# Side-chain swaps in a minibinder against a bacterial deaminase-reductase domain protein

The target was a bifunctional deaminase-reductase C-terminal domain-containing protein from Bacteroidota: MSRTVTLYIAMSLDGYIATEDDNLDFLSQVERPGEDYGHSDFLKNIDTVIWGRRTFDIVLGFGKGVPYADKAVYVISKSRTGTEAHARYHADVVALIRQLKQQPGKGIYCDGGGQIVLELLRHRLIDRIIVSVIPQLLGSGIRLFREGAPEQEIAFKQSITYPTGLVQLWYDVKHA

The starting design was a 67-residue minibinder: MSKEVIAEAADALMEIFPSPFFMPSMEPVTEALAEMSPEERAEFLRLAREDPEEYRRLIRERIRRRR

This is the structural model for those sequences.
């Protein structure tokens, strides 16, 4: 059974995941009590989570340890090695995903950032894109989709609209 | 600033707003909540549940003042 690599992430309507100074305040406008935008259902078919180092450091800063205790957690870092609780540092996201795809398992959840997304697209290693579009134009900042990846066709799977103005889009990436 | 208070604030926010995209944006919010008195923090968390728009207005103002 082929393991699906899914990019699950939010962006502004104009394609940014953060401001130039790494501000993420635009995400809070779609906060709604009790609403997880389908995340718990998405996680049911995931056994592996891949994070960038920045996101992992923010999570650790909350003082609650490493979440997803029932899943494998990898943190992409060229400078760190070893483990942090059940999380494992790994220097090469492409090599990691190729290794994981050679093993039986469930889906692989990747939440970006932009450099990791670019690396995976360059190697045609993203199978599904679930992007939540926040109703804001940031005008500048850190792009979810940076220049440098080859053109890749995608197939529409579904869209979901929410009362907060968030629109969630599901695409499968076409390979070969 | 107590790591236990930050962790409690993060736990409370994640219970109210369970989506994972908010996790990276929560850091300045949890820091602001942890600096408040227990009574003021409880009021902000009540607002998050009952009037999220007013909560967002007030918490953003608090964060701006912390700069």
């Amino acid at each position: 059974m082929s393991r699906t690599v899914t990019l699950y992430i939010a962006m502004s309507l104009d394609g940014y995941i953060a401001t130039e100074d790494d501000n993420l305040d635009f995400l809070s406008q779609v906060e709604r009590p009790g609403e997880d935008y389908g995340h718990s259902d998405f996680l049911k078919n995931i056994d592996t989570v891949i994070w960038g180092r920045r996101t992992f450091d923010i999570v650790l800063g909350f003082g609650k340890g490493v979440p997803y205790a029932d899943k494998a957690v990898y943190v992409i870092s060229k400078s760190r090695t070893g483990t942090e609780a059940h999380a494992r540092y790994h220097a090469d996201v492409v090599a990691l995903i190729r290794q994981l795809k050679q093993q039986p398992g469930k889906g692989i959840y990747c939440d970006g950032g932009g450099q990791i997304v670019l690396e995976l697209l360059r190697h045609r290693l993203i199978d599904r894109i679930i992007v939540s579009v926040i109703p804001q134009l940031l005008g500048s900042g850190i792009r979810l989709f940076r220049e440098g990846a080859p053109e890749q066709e995608i197939a529409f799977k579904q869209s979901i609209t929410y009362p907060t103005g968030l629109v969630q889009l599901w695409y499968d990436v076409k390979h070969a | 600033m107590s790591k236990e208070v930050i962790a409690e604030a993060a736990d409370a926010l994640m219970e109210i707003f369970p989506s994972p995209f908010f996790m990276p944006s929560m850091e300045p919010v949890t820091e602001a909540l942890a600096e408040m008195s227990p009574e003021e923090r409880a009021e902000f968390l009540r607002l998050a549940r009952e009037d999220p728009e007013e909560y967002r207005r007030l918490i953003r103002e608090r964060i701006r003042r912390r700069r």

The binder's first helix lay against target F62 and K64, and its second touched target L24 and F62. The loop between them followed the target's E31–Y37 loop and reached strand residues Y8, A10 and S132. The binder's fourth helix met target S28 and Q29.

All structures here were computer models, and every effect on binding was predicted from them, not measured. Each step altered the best design so far, called the reference, and was compared with it.

## 1. I6F, E27S and T30D

Swapping in I6F, E27S and T30D left the design far behind in the prediction. Binder I6 and T30, on neighboring helices, had both rested against target F62, while E27 had grazed target I58 and F62. The variant could not be placed reliably, so its contacts were unknown. A charged aspartate beside an aromatic ring may have been costly, but no swap was tested alone.

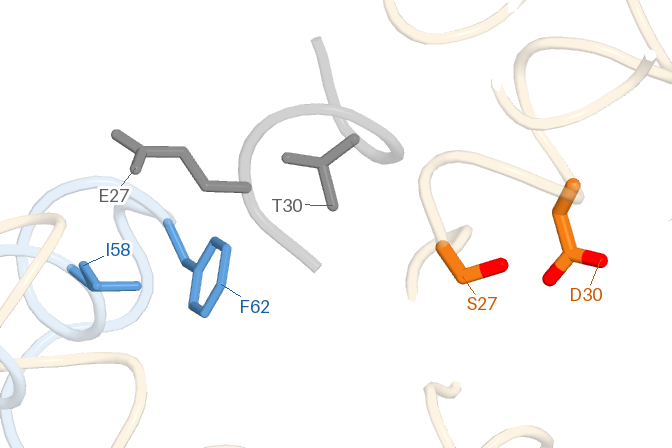
T30D and E27S near target I58 and F62, with the variant laid onto the earlier pose, old side chains gray, new ones orange and target residues blue. Throughout, dashed lines are the polar contacts of just the one model drawn; a bond that most other predictions lack is treated as absent in the text.

## 2. R56F

R56F, in the fourth helix, came out about level with the reference. The arginine had touched target S28 and Q29 and hydrogen-bonded to the backbone of E31. Phenylalanine could not make that bond but lay against target S28 and E31, perhaps an even trade. The swap was not kept.

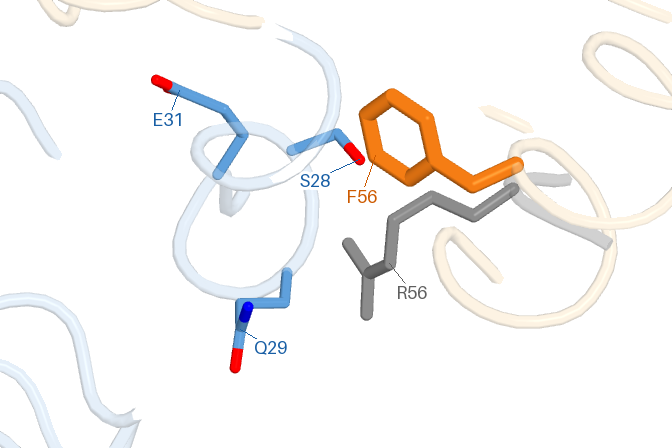
R56F beside target S28, Q29 and E31.

## 3. M26H

The prediction hardly moved with M26H, in the second helix. Histidine retained methionine's contact with target F62 and added a hydrogen bond to target E31. An exposed hydrogen bond must compete with water, which may explain why it brought no clear benefit. The starting design remained the reference.

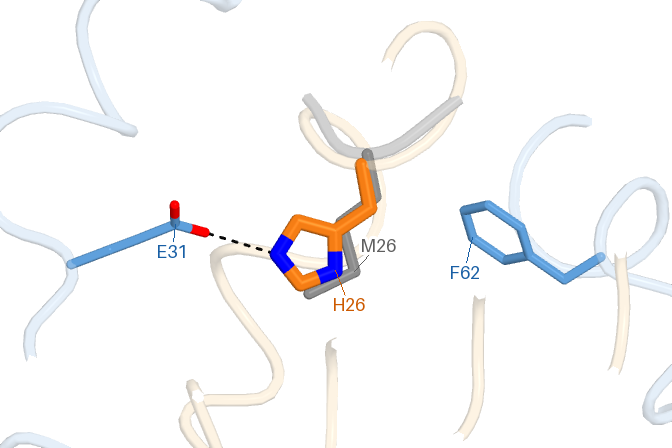
M26H with target E31 and F62.

## 4. S25M and R60T

Together, S25M and R60T came out far behind. Binder S25, in the second helix, had sat against target L24, and binder R60, in the fourth, had hydrogen-bonded to target S28. Methionine may have been too large for the serine's space, but the modelled complex was too uncertain to show this.

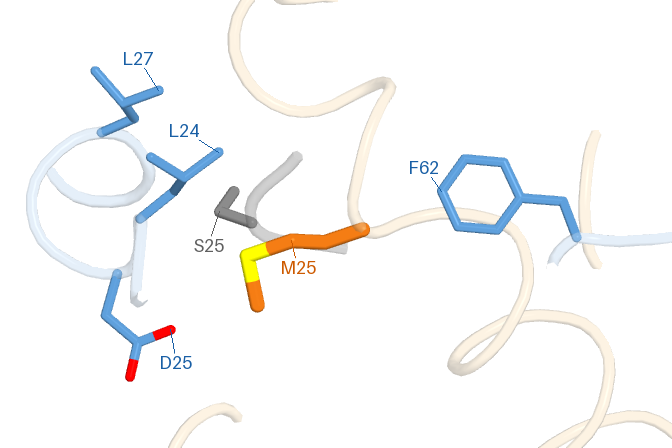
S25M among target L24, D25, L27 and F62.

## 5. V29K

V29K came out far ahead in the prediction and became the reference. The valine, in the second helix, had made no consistent contact with the target. Lysine reached across to form a hydrogen bond with target S28 and a salt bridge with E31, so its length and positive charge probably explained the gain. Binder R60 also switched from target S28 to a salt bridge with target D25.

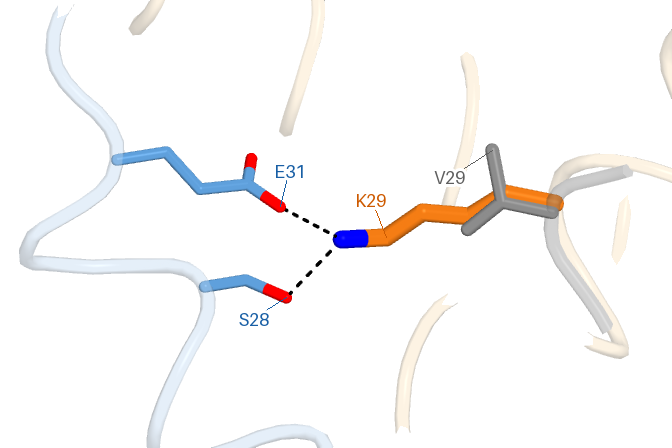
V29K with target S28 and E31.

## 6. S19E and F22Y

The loop swaps S19E and F22Y fell behind the new reference. Glutamate kept serine's contact with target D36 and added Y37. Tyrosine stayed against target L27, V30 and E31 but lost phenylalanine's contact with Y37. Either an acid next to the acidic D36 or a hydroxyl in a largely nonpolar patch could have been responsible.

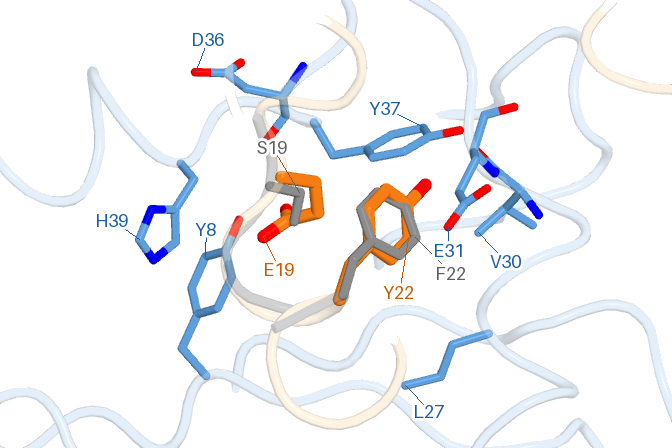
F22Y and S19E near target L27, V30, E31, D36 and Y37.

## 7. I6V, K29R and R60Q

With I6V, K29R and R60Q, the design came out behind. The shorter V6 no longer held steadily against target F62. Binder R29 preserved the salt bridge to target E31 but not the hydrogen bond to S28, and the neutral Q60 gave up the bridge to target D25. These modest chemical changes each removed something, and the losses may have added up.

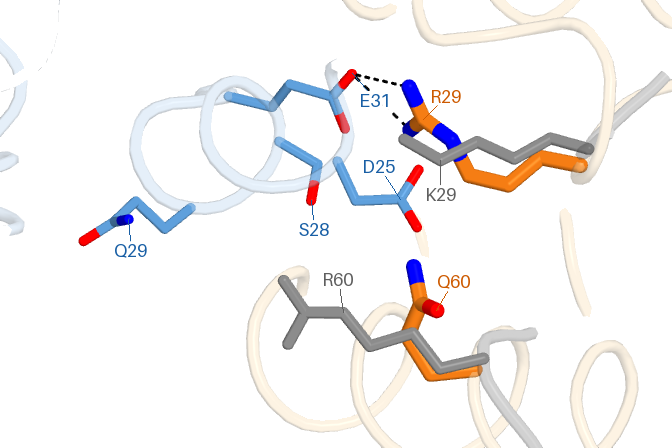
K29R and R60Q with target D25, S28, Q29 and E31.

## 8. F17W, F22M and R60K

The prediction put F17W, F22M and R60K far behind. In the binder's loop, W17 still lay along target E31, R32 and P33, whereas M22 kept target L27 and V30 but lost E31 and Y37. Binder K60 maintained the salt bridge to target D25. The missing ring at position 22 was thus a plausible cause, though not an isolated one.

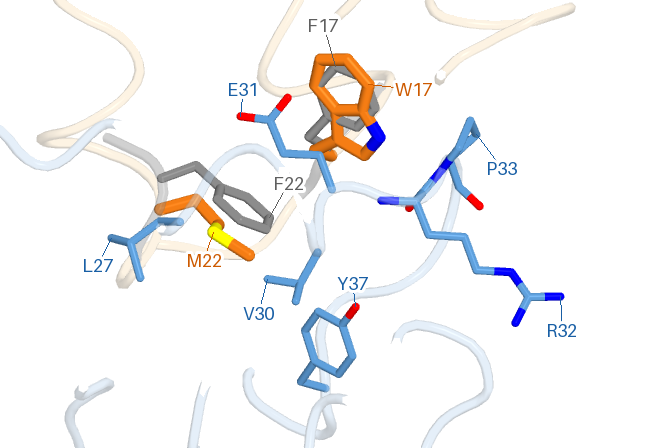
F22M and F17W near target L27, V30, E31, R32, P33 and Y37.

## 9. P18R and F21Q

P18R with F21Q also finished far behind. Proline had fitted against target G34, E35 and D36, a stretch that arginine only skimmed. Binder Q21 exchanged phenylalanine's contacts with target A10 and Y37 for one with H39 and a hydrogen bond to the D36 backbone. Binder S19, P20 and F22 lost contacts too, suggesting that the rigid proline had helped shape the loop.

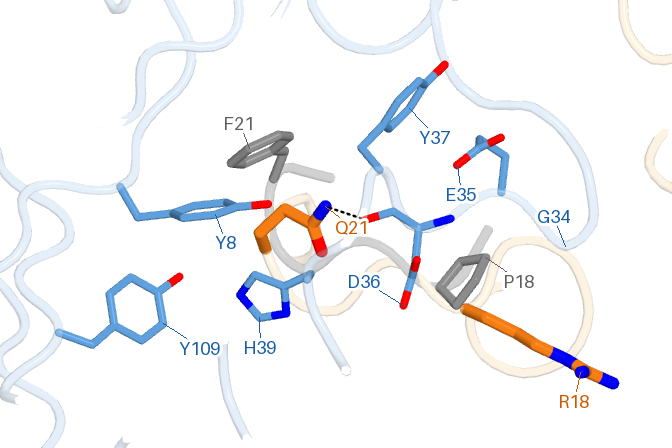
F21Q and P18R near target G34, E35, D36, Y37 and H39.

## 10. D11Q

D11Q, in the first helix, ended roughly even with the reference and was not carried forward. Aspartate had formed a salt bridge with target K64, which glutamine merely brushed. That bridge apparently contributed little, as is common for charge pairs exposed to water.

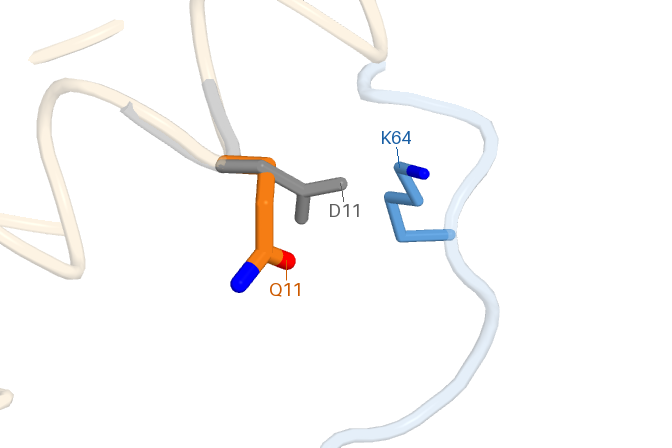
D11Q beside target K64.

## 11. A7T, S19N and K29Y

Combining A7T, S19N and K29Y sent the design far behind in the prediction. Binder T7 hydrogen-bonded to the backbone of target F62, where alanine had touched K64, and position 19 shifted from target D36 to Y37. Binder Y29 hydrogen-bonded to target D25 and S28 but lacked the salt bridge to E31. The new neutral bonds may have been poor substitutes for that charge pair.

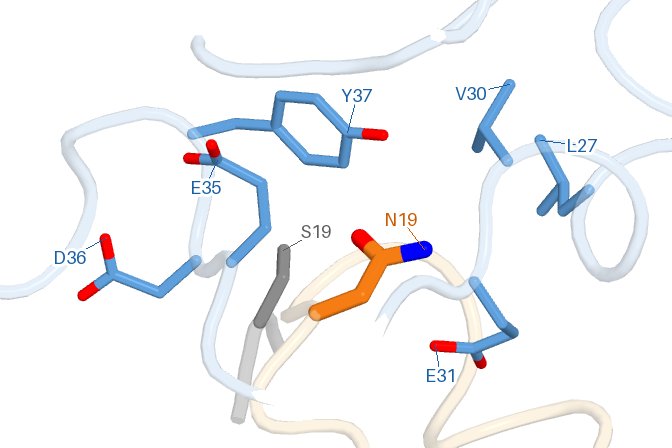
S19N near target E35, D36 and Y37.

## 12. A10F and F21Q

A10F and F21Q came out ahead, and both joined K29 in the reference. In the first helix, binder F10 covered target F62 and K64, where alanine had reached only F62. Binder Q21 made only glancing contacts in place of phenylalanine's with target A10 and Y37, while binder S19 gained a hydrogen bond to the backbone of target D36.

The larger surface of F10 may have supplied the gain. F21Q had also appeared in step 9, so a swap could not be judged from one combination.

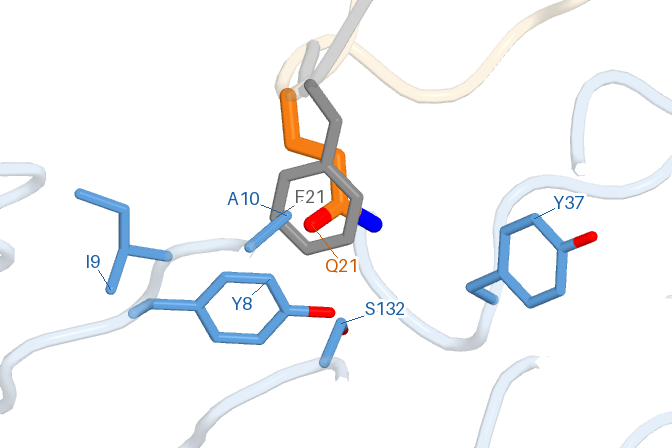
F21Q among target Y8, I9, A10, Y37 and S132.

## 13. K29Q and T30F

The second-helix pair K29Q and T30F landed behind. Glutamine made only a hydrogen bond to target E31, replacing lysine's salt bridge and its bond to target S28. Binder F30 touched target F62, as threonine had, and binder R60 lost its hold on target D25. The result again fitted a preference for positive charge at position 29, though the bulkier F30 could have contributed.

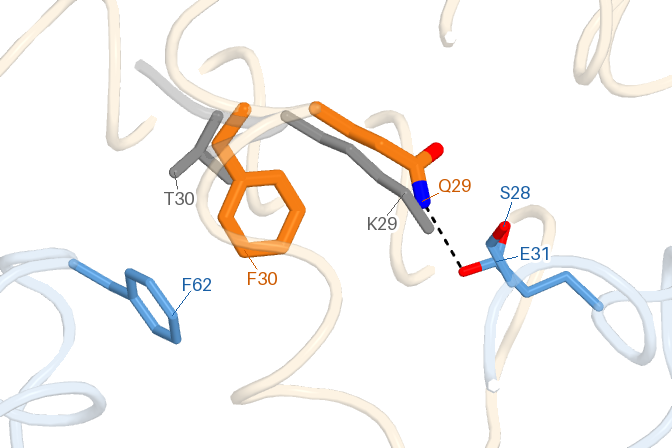
K29Q and T30F with target S28, E31 and F62.

## 14. F10Y, F17I and Q21Y

A variant carrying F10Y, F17I and Q21Y came out far behind. Binder Y10 kept the contacts with target F62 and K64, and Y21 settled against target Y8, A10 and Y37 with a hydrogen bond to S132. Binder I17, however, retained target E31 while losing R32 and P33. Removing the flat ring from that loop may have outweighed the added contacts, if those helped at all.

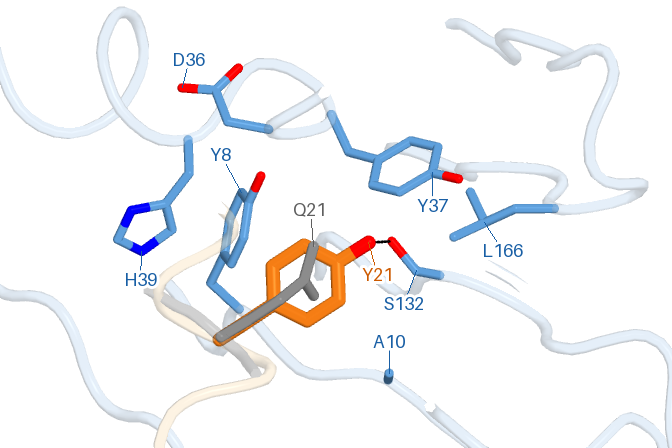
Q21Y among target Y8, A10, Y37 and S132.

## 15. P20G, T30V and R60L

P20G, T30V and R60L moved the design ahead in the prediction, and all three entered the reference. Glycine largely gave up proline's contact with target H39. Valine met target F62 without threonine's hydroxyl, perhaps a better match for the ring. Leucine rested on target D25 and S28, while binder R67 took over the salt bridge to D25. Binder Q21 also gained a hydrogen bond to target S132. The credit could not be assigned to any single swap.

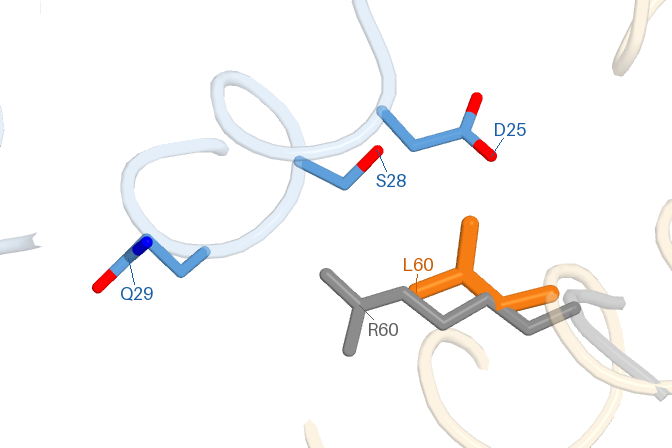
R60L beside target D25, S28 and Q29.

## 16. S19D and K29F

S19D and K29F dropped the design far behind. Serine had hydrogen-bonded to the backbone of target D36, and lysine had engaged target S28 and E31. No dependable arrangement emerged for the variant. Repulsion between the new aspartate and D36, and the loss of a positive partner for E31, were both possible explanations.

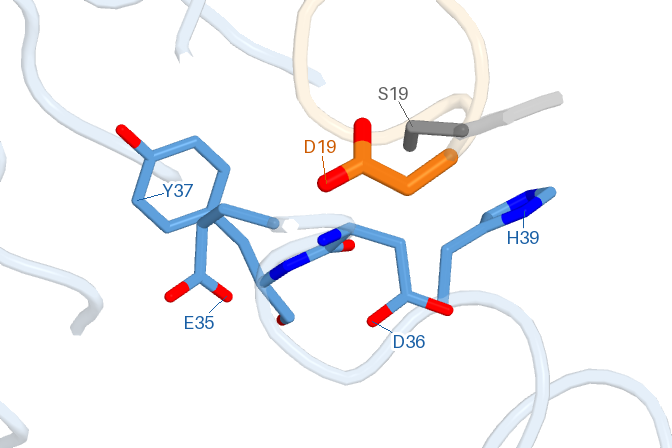
S19D near target E35, D36, Y37 and H39.

## 17. Q21L

Q21L came out essentially tied, so the reference kept its glutamine. Leucine stayed against target Y8 and added I9, but could not hydrogen-bond to S132. Elsewhere, binder F22 picked up target E31 and binder M23 picked up target V59. The extra packing seemed to balance the lost bond.

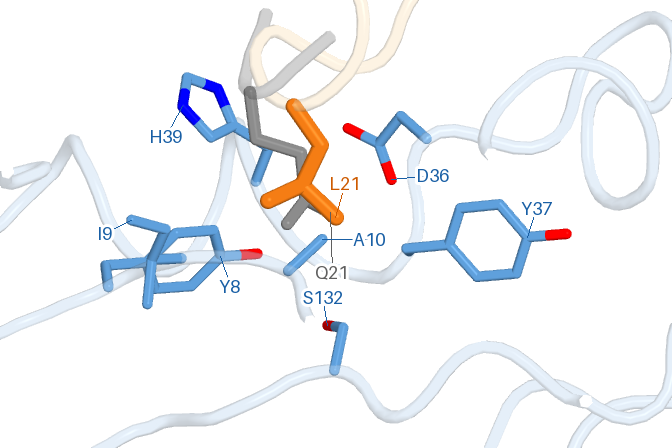
Q21L near target Y8, I9 and S132.

## 18. M23P

M23P, early in the second helix, came out behind in the prediction. Methionine had touched target P67, whereas proline touched V59. In the adjoining binder loop, S19 lost its contacts with target D36, and Q21 lost its bond to target S132 while gaining contact with H39. Proline's constrained backbone may have displaced the loop.

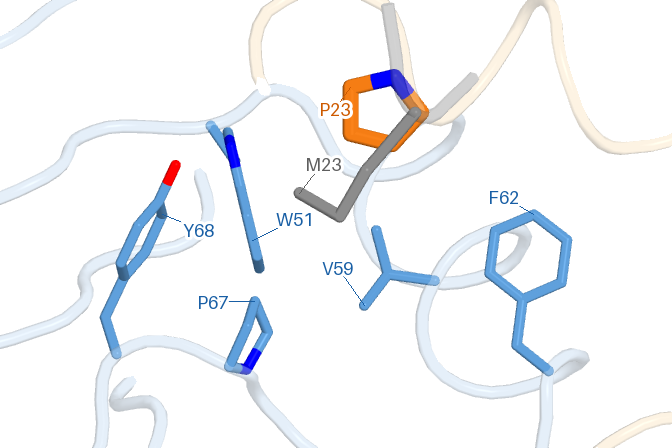
M23P among target W51, V59, F62, P67 and Y68.

## The resulting design and the target's preferences

The best design was the reference from step 15, which came out far ahead of the start and had a confidently predicted interface. It carried A10F, P20G, F21Q, V29K, T30V and R60L.

Its sequence was: MSKEVIAEAFDALMEIFPSGQFMPSMEPKVEALAEMSPEERAEFLRLAREDPEEYRRLILERIRRRR

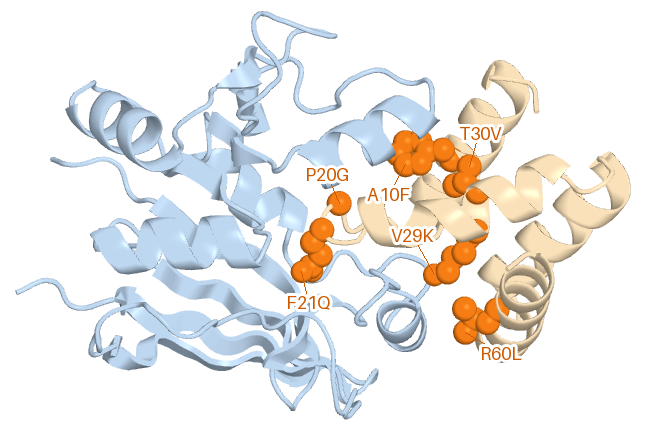
The final complex, with the target pale blue, the binder pale orange and side chains that differed from the start as orange spheres.

The predictions most clearly favored lysine at binder position 29, reaching target S28 and E31. Around target F62 they favored the binder's nonpolar I6, F10 and V30, and near target D25 the binder's L60 with R67 supplying the charge, although this evidence came from combined swaps. Along the target's E31–Y37 loop, the leading designs kept phenylalanine at binder positions 17 and 22, proline at 18 and a small serine at 19.

Binder positions 11, 26 and 56 tolerated the alternatives tried, and 21 accepted glutamine or leucine about equally. The predictions argued against proline at 23 and, less directly, against acids at 19 or 30, bulk at 25, and removing the rings at 17, 18 or 22. They favored keeping the binder's loop seated and its lysine paired over simply adding hydrogen bonds.